# An antibody Fv against a Myb-like domain

The starting design is an antibody Fv whose loops sit across the helices and a connecting loop of a Myb-like domain-containing protein from flowering plants (Mesangiospermae).

Target: MSSSQSQGSTGTWTAKQNKAFEKALAVYDMDTPDRWSNIAKAVGGNKTAEEVKRHYDILVHDILFIESGGVPFPNYKDH

Starting design: VH: QVQLTESGPGLVAPSQSLSITCTVSGFSLSLLAMHWVRQPPGKGLEWLVVIIFDGDTDYNSALKSRLSISKDNSKSQVFLKMNSLQTDDTAMYYCARLAGTNYWGQGTTLTVSS VL: DIELTQSPATLSVTPGDSVSLSCRASQSISKNLHWYQQKSHESPRLLIKYATTLESGIPSRFSGSGSGTDFTLSINSVETEDFGMYFCQQADTLIRTFGGGTKLEIK

Backbone model:
Amino acid sequence: MSSSQSQGSTGTWTAKQNKAFEKALAVYDMDTPDRWSNIAKAVGGNKTAEEVKRHYDILVHDILFIESGGVPFPNYKDH
Amino acid sequence: QVQLTESGPGLVAPSQSLSITCTVSGFSLSLLAMHWVRQPPGKGLEWLVVIIFDGDTDYNSALKSRLSISKDNSKSQVFLKMNSLQTDDTAMYYCARLAGTNYWGQGTTLTVSS
Amino acid sequence: DIELTQSPATLSVTPGDSVSLSCRASQSISKNLHWYQQKSHESPRLLIKYATTLESGIPSRFSGSGSGTDFTLSINSVETEDFGMYFCQQADTLIRTFGGGTKLEIK
């Protein structure tokens, strides 16, 4: 795990960055060459491909948890 | 196995509204961007609108004032509405994935006729 | 707004001929271009994604090339099943754009 800041899993992603991330996921899907690098560039703020991939993995985990009947997490849009 | 199925009214009078439903199976809409595309008889493909997994949308600028899109993740459904229909809105309407992950429904025909 | 211009509008060929279809973008879209085949009364079928990648299940006589603004779909030795419409589509932005199409027809 690495970051340009000493931080937990959620402290370095602004609302603007999360919006850019969600839009970039819609452009660069699972078969896109260099997917995570392209998303990182779109997000900006010196996010790396690795940080973007981790952020995605958290999103997928949250969605799968909710769809399995777990405790719902807030939608990014509702922040 | 992903499957996209459109359903709509078929025949509509001018000035009325269109409502079309796309039912998705095999993937979660919470992770997908979904598009609507139309094709008038004998003509090319015209992109209409996208909804992304968080509900944000973008529209064909020429049609934006008449279009809306929404979804229900729990029902795996995406909805297209178009107001003020005219005869030149007659087309096949498709819901689709349009990225490297690529799937099209079979389409549903809309005829706008007086 | 990214415009895609396909040429020619119609190609008339005999089975066994090799052909190339052109798609030109109004601005660079890198390699973010898809090619589709559409036969009468069917949904579009993806042939080539990201300019050069052959979709699974598509015959190897189809190939794609190009980057930036100029893209080509090539069919080596056209077969009777290949006649129909061909569309390019940009995938560089959230908004998608389709070209006007090229009709491949039997001579």

Numbering runs sequentially along each chain, not by an antibody scheme. Heavy-chain CDR-H1 and CDR-H2 rest on the target's helices, with D54 and D56 forming salt bridges to target K19. CDR-H3 gathers around target D29, while the light chain touches target A26, V27 and the loop from D31 to P33.

All structures here are predicted, and the effect of each mutation is computed from the modelled interface rather than measured.

## Around the target's D29 loop

What happens with heavy-chain G100R and light-chain Y50L together? Predicted affinity decreases. G100 in CDR-H3 makes a backbone hydrogen bond to target D29, and Y50 in CDR-L2 hydrogen-bonds to target T32 and lies against T32 and P33. The variant cannot be placed reliably, so its contacts are unknown. Arginine adds bulk and leucine lacks tyrosine's hydroxyl, and either could matter.

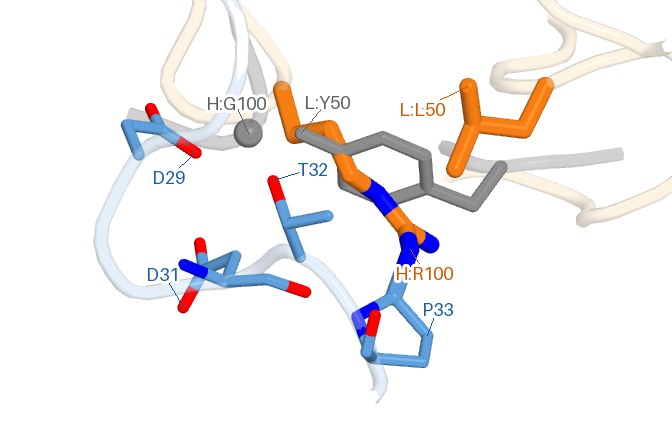
Heavy-chain G100R and light-chain Y50L near target D29, D31, T32 and P33, with old side chains gray, new ones orange and target residues blue. Throughout, dashed lines are the polar contacts of just the one model drawn; the text counts only contacts that most of the models share.

What does heavy-chain G100M do alone? Computed binding goes down, again without a trustworthy pose. Methionine is uncharged, which suggests that a long side chain is enough to disturb the backbone's close approach to target D29.

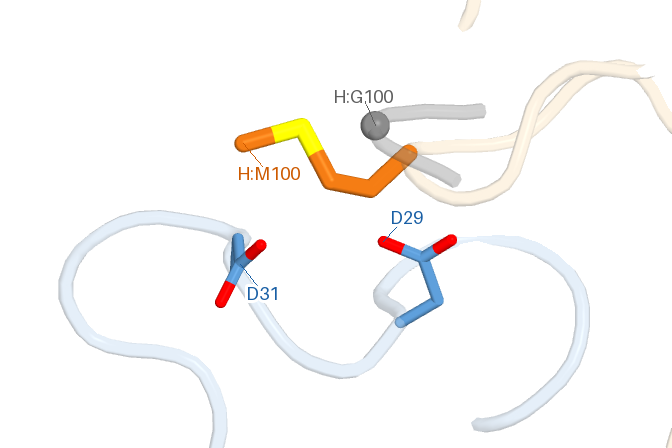
Heavy-chain G100M with target D29 and D31.

How does heavy-chain G100R fare alongside heavy-chain S30I? The modelled interface deteriorates sharply. S30 in CDR-H1 originally touches target I63, a plausible partner for isoleucine, but no dependable pose emerges. Crowding at heavy-chain position 100 is a likely contributor, though the two effects cannot be separated.

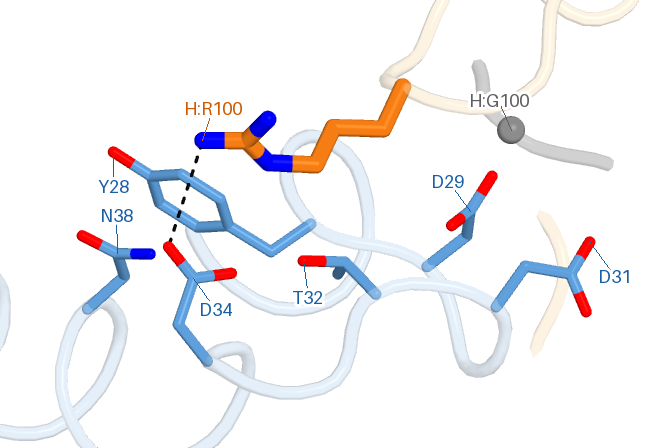
Heavy-chain G100R with target Y28, D29, D31, T32, D34 and N38.

## CDR-H1 and the target's helices

What is the effect of heavy-chain A33M? Predicted affinity is far lower. The methyl group of A33 sits against target A26, and with methionine the binding position becomes uncertain. Two alanines allow a very close approach, so the longer side chain probably does not fit.

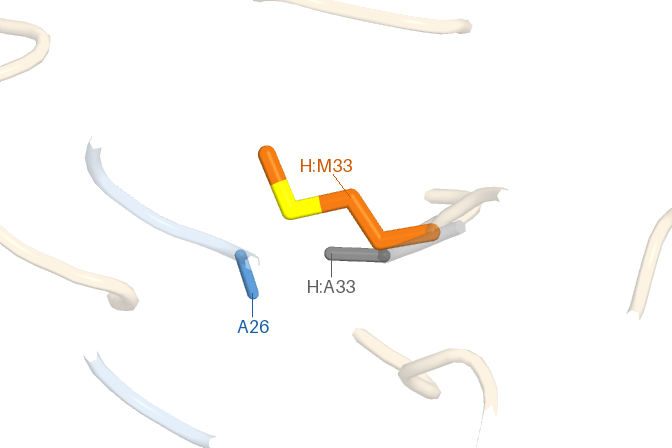
Heavy-chain A33M with target A26.

What about heavy-chain S30V with heavy-chain G55R? Computed binding stays about level, and the starting design remains the running best. V30 keeps the contact with target I63 and adds E67, while position 55 in CDR-H2 has no lasting contact as glycine or arginine. Light-chain N32 and Y50 gain hydrogen bonds, but heavy-chain S28 loses its bond to target E67 and heavy-chain I52 leaves target E22 and A26. These shifts may cancel out.

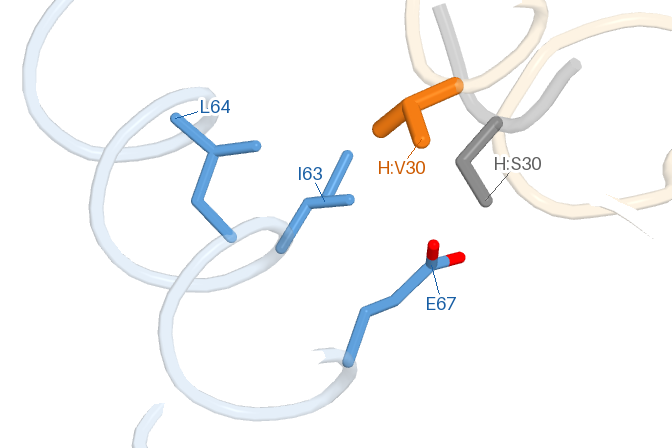
Heavy-chain S30V with target I63, L64 and E67.

## The light chain and CDR-H3

What follows from heavy-chain A99G and light-chain N32F? Predicted affinity increases greatly, and both mutations are carried into a new running best. Light-chain N32 in CDR-L1 has no steady partner, whereas F32 packs against target Y28 and T32. Heavy-chain G99 only grazes target D29, which the alanine rested on, and heavy-chain T101 loses a hydrogen bond to D29. The new aromatic packing is an appealing explanation, but glycine may also let CDR-H3 settle, and neither mutation is tested alone.

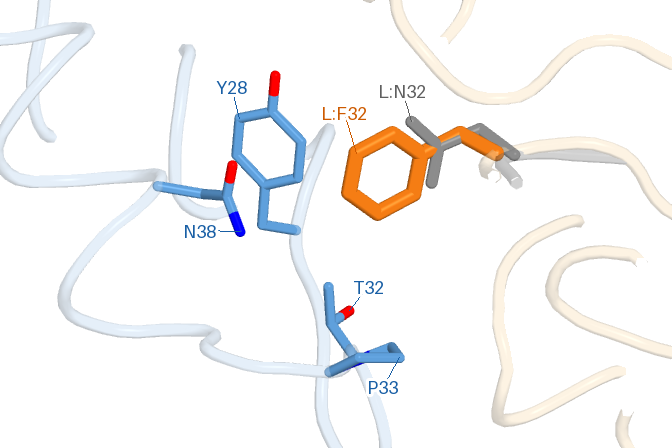
Light-chain N32F with target Y28, T32, P33 and N38.

How do light-chain F32L and L94F compare with that design? Computed binding goes down. L32 still reaches target Y28 but loses T32, as might be expected of a shorter side chain without a flat ring. F94 in CDR-L3 adds target K23 to the leucine's contacts with A26 and V27, while heavy-chain D54 loses its salt bridge to target K19. The added contact evidently does not offset the other changes.

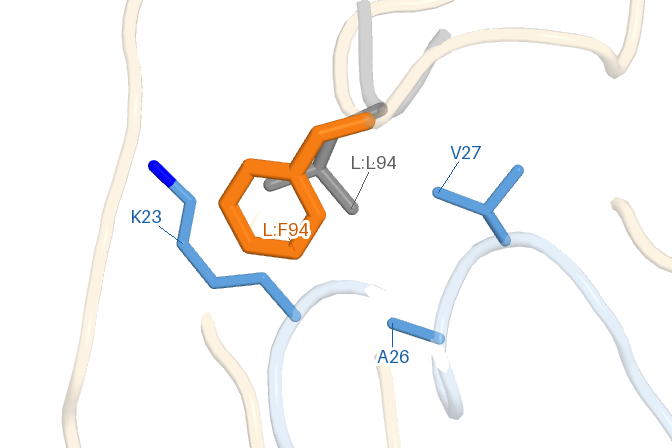
Light-chain L94F with target K23, A26 and V27.

## CDR-H2 and the loops beside it

What does heavy-chain I52L change? Predicted affinity is essentially the same, so the mutation is not kept. Isoleucine covers target E22, K23 and A26, while leucine touches only K23, and heavy-chain D56 stops packing against target K19. The exact shape of this hydrophobic side chain seems to matter little.

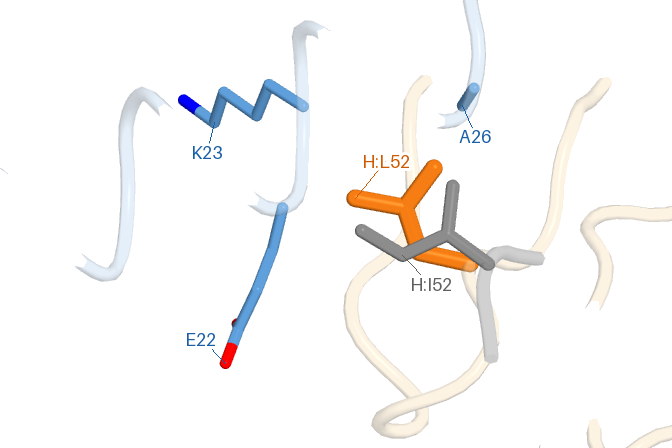
Heavy-chain I52L with target E22, K23 and A26.

And heavy-chain D54L and G100S with light-chain L94I? The modelled interface holds about steady, leaving the running best in place. Heavy-chain L54 gives up the salt bridge to target K19, but escapes the like charge of E22 and packs on E22 and I63. Heavy-chain S100 keeps the backbone bond to target D29, adds another hydrogen bond to it and touches D31, so a small polar residue appears to fit. Light-chain I94 trades target A26 and V27 for K23. Elsewhere, heavy-chain D58 gains a salt bridge to target K23 as light-chain K49 loses one to D31.

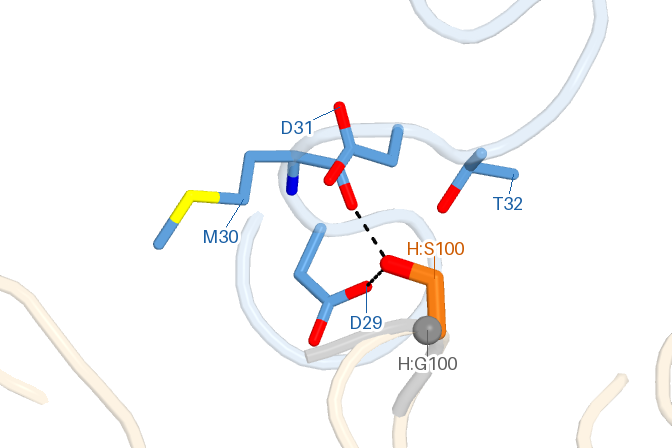
Heavy-chain G100S with target D29, M30, D31 and T32.

What comes of heavy-chain I52S? Predicted affinity is lower. Serine scarcely reaches target A26 and leaves E22 and K23, while heavy-chain D54 and D56 each lose a contact with target K19. A new hydrogen bond from light-chain R96 to the backbone of target V27 does not compensate. Since leucine is tolerated, heavy-chain position 52 probably needs nonpolar bulk against this helix.

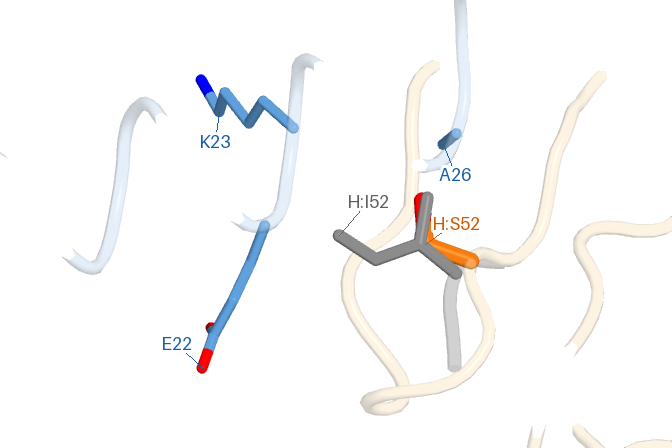
Heavy-chain I52S with target E22, K23 and A26.

## Charged residues across the interface

How does the design respond to heavy-chain D54T and G99D with light-chain Y50E? The modelled interface deteriorates. Heavy-chain D99 and light-chain E50 both bring negative charge close to target D29, which probably repels them. E50 also loses the tyrosine's hydrogen bonds to target D29 and T32, retaining only the packing on P33. Heavy-chain T54 still touches target E22 but cannot form the salt bridge to K19. No single mutation can be assigned the loss.

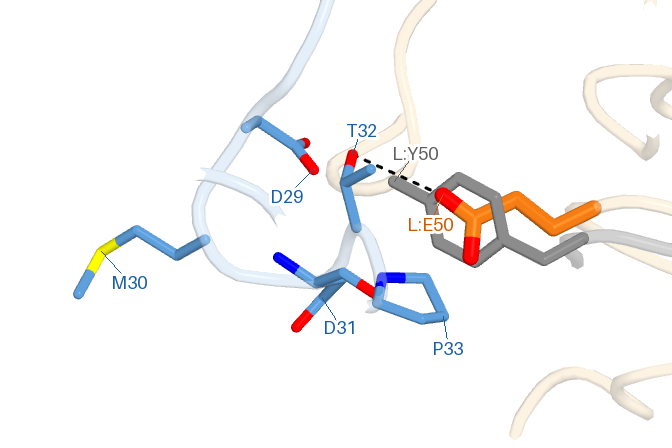
Light-chain Y50E with target D29, M30, D31, T32 and P33.

What do heavy-chain I52L, D58E and T101R do together? Computed binding goes up, and all three enter the running best. R101 in CDR-H3 replaces a backbone hydrogen bond to target D29 with a salt bridge to D31 and packing on M30 and D31. L52 touches target E22 and K23 but not A26, and position 58 has no steady contact before or after. The gain comes even though heavy-chain D54 loses its salt bridge to target K19. Because I52L alone makes little difference, a positive charge meeting the acidic loop is the likeliest cause, though it is not isolated.

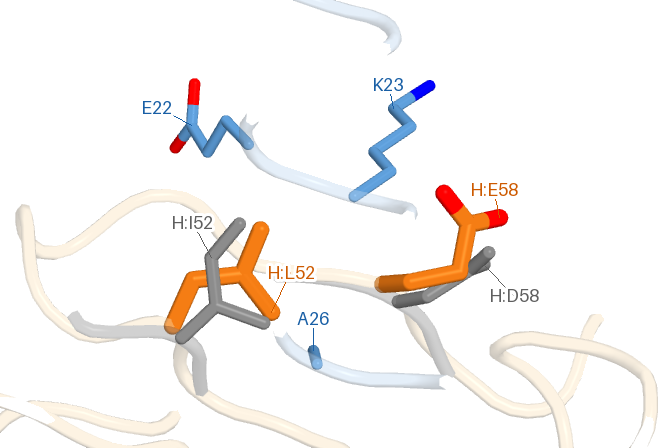
Heavy-chain I52L and D58E with target E22, K23 and A26.

What is the result of heavy-chain F53R? Predicted affinity increases, making this the running best. The phenylalanine in CDR-H2 lies against target E22, L25, L59 and I63. Arginine keeps L59 and forms a salt bridge with E22, while heavy-chain S28 and D54 recover their bonds to target E67 and K19. Arginine likely suits this mixed surface because its stem can pack while its tip balances an acid that otherwise sits near the binder's own aspartates.

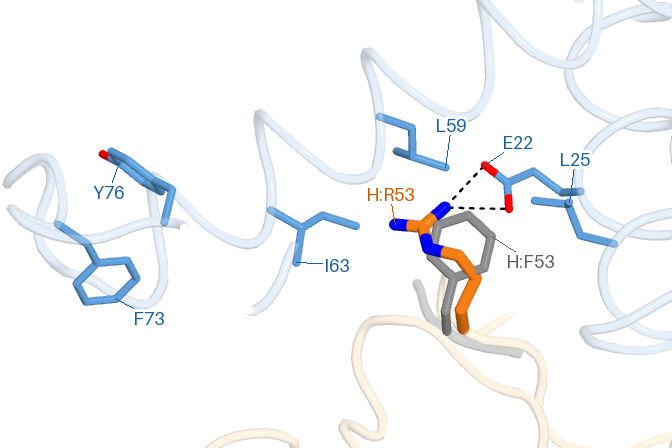
Heavy-chain F53R with target E22, L25, L59, I63, F73 and Y76.

On this background, how do heavy-chain D54L and G100L with light-chain L94I fare? Predicted affinity is much lower. No reliable pose shows what becomes of their earlier contacts with target K19, E22, D29 and V27. D54L and L94I were tolerated alongside heavy-chain S100, so suspicion falls on the bulk of L100, although the background has also changed.

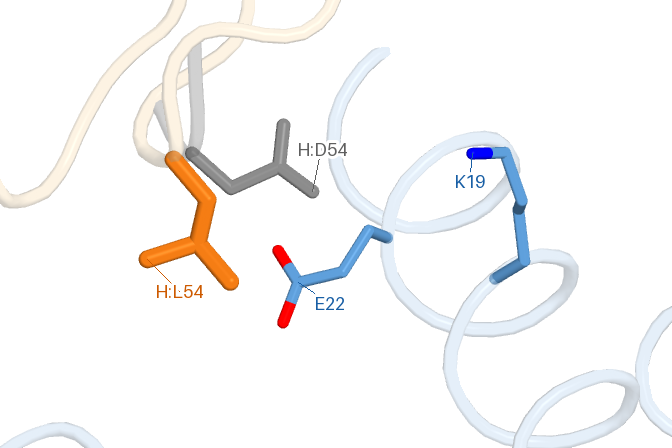
Heavy-chain D54L with target K19 and E22.

## CDR-H1, CDR-H3 and CDR-L3

What does heavy-chain L32N do? Computed binding hardly moves, and the mutation is not carried forward. The leucine in CDR-H1 has no steady contact, while asparagine hydrogen-bonds to the backbone of H79, the target's terminal residue. Heavy-chain S28 loses its bond to target E67, and a bond to a possibly mobile chain end may be worth little.

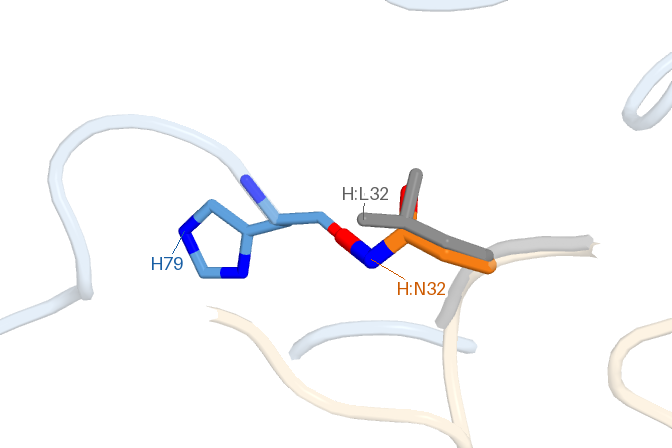
Heavy-chain L32N with target H79.

What if heavy-chain L32N comes with heavy-chain A33P and light-chain D92S? Predicted affinity is about unchanged, as is the running best. Heavy-chain N32 now has no steady partner, and P33 rests on target A26 as alanine did, suggesting that a compact residue fits where methionine does not. In CDR-L3, S92 loses the aspartate's hydrogen bond to target Y28 and only brushes V27 and Y28. Light-chain L94 gains target K23, while light-chain F32 loses T32.

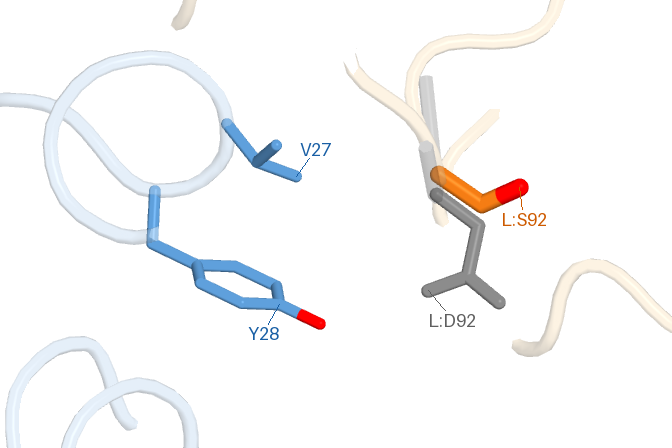
Light-chain D92S with target V27 and Y28.

What happens with heavy-chain G100L plus light-chain D92N and L94I? Computed binding goes down steeply. The original residues contact target D29, Y28 and V27 respectively, but the variant has no credible pose. Both light-chain mutations are modest, and both positions have tolerated substitution, so crowding at heavy-chain position 100 is again the likeliest explanation.

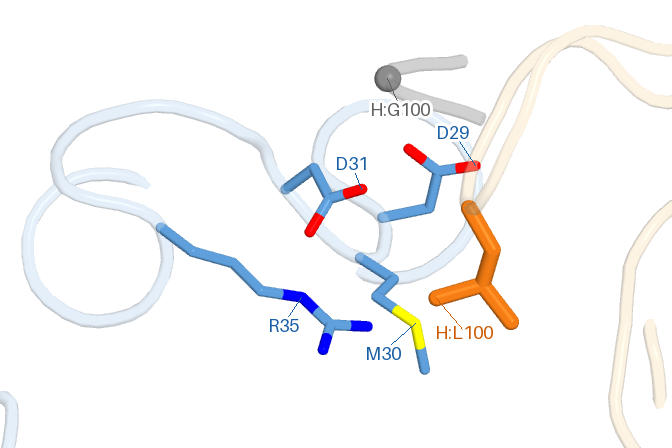
Heavy-chain G100L, laid onto the earlier design's pose, with target D29, M30, D31 and R35.

## The resulting design

The best design overall comes from the F53R step. It carries heavy-chain I52L, F53R, D58E, A99G and T101R with light-chain N32F. Its interface is modelled with confidence, and its predicted affinity is far higher than that of the start.

Final design: VH: QVQLTESGPGLVAPSQSLSITCTVSGFSLSLLAMHWVRQPPGKGLEWLVVILRDGDTEYNSALKSRLSISKDNSKSQVFLKMNSLQTDDTAMYYCARLGGRNYWGQGTTLTVSS VL: DIELTQSPATLSVTPGDSVSLSCRASQSISKFLHWYQQKSHESPRLLIKYATTLESGIPSRFSGSGSGTDFTLSINSVETEDFGMYFCQQADTLIRTFGGGTKLEIK

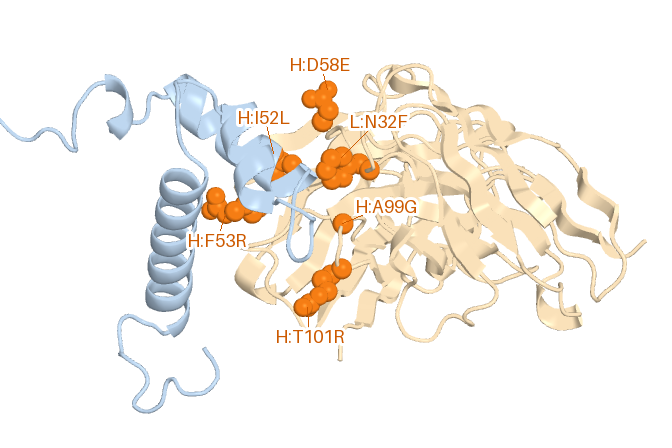
The final complex, with the target pale blue, the binder pale orange and side chains that differ from the start as orange spheres.

## What this target wants from a binder

At the target's acidic loop, the predictions favor positive charge and a close backbone approach. Heavy-chain R97 pairs with target D29 and R101 with D31, while heavy-chain G100 bonds to D29 through its backbone. Beside them, the favored design lays aromatic side chains, light-chain F32 and Y50, over target Y28, T32 and P33.

On the helices, the predictions favor arginine at heavy-chain position 53 for target E22, isoleucine or leucine at 52, and a compact residue at 33 against target A26. Heavy-chain L31 covers target V60 and I63, and heavy-chain D54 and D56 meet target K19, although the D54 salt bridge is not present in every step that improves the model.

The predictions argue against anything bulky at heavy-chain position 100, where only glycine and serine are seen to fit, and against a long side chain at heavy-chain 33 or a small polar one at 52. With less certainty, since the mutations come in groups, they also disfavor shrinking light-chain F32 or adding acids near target D29.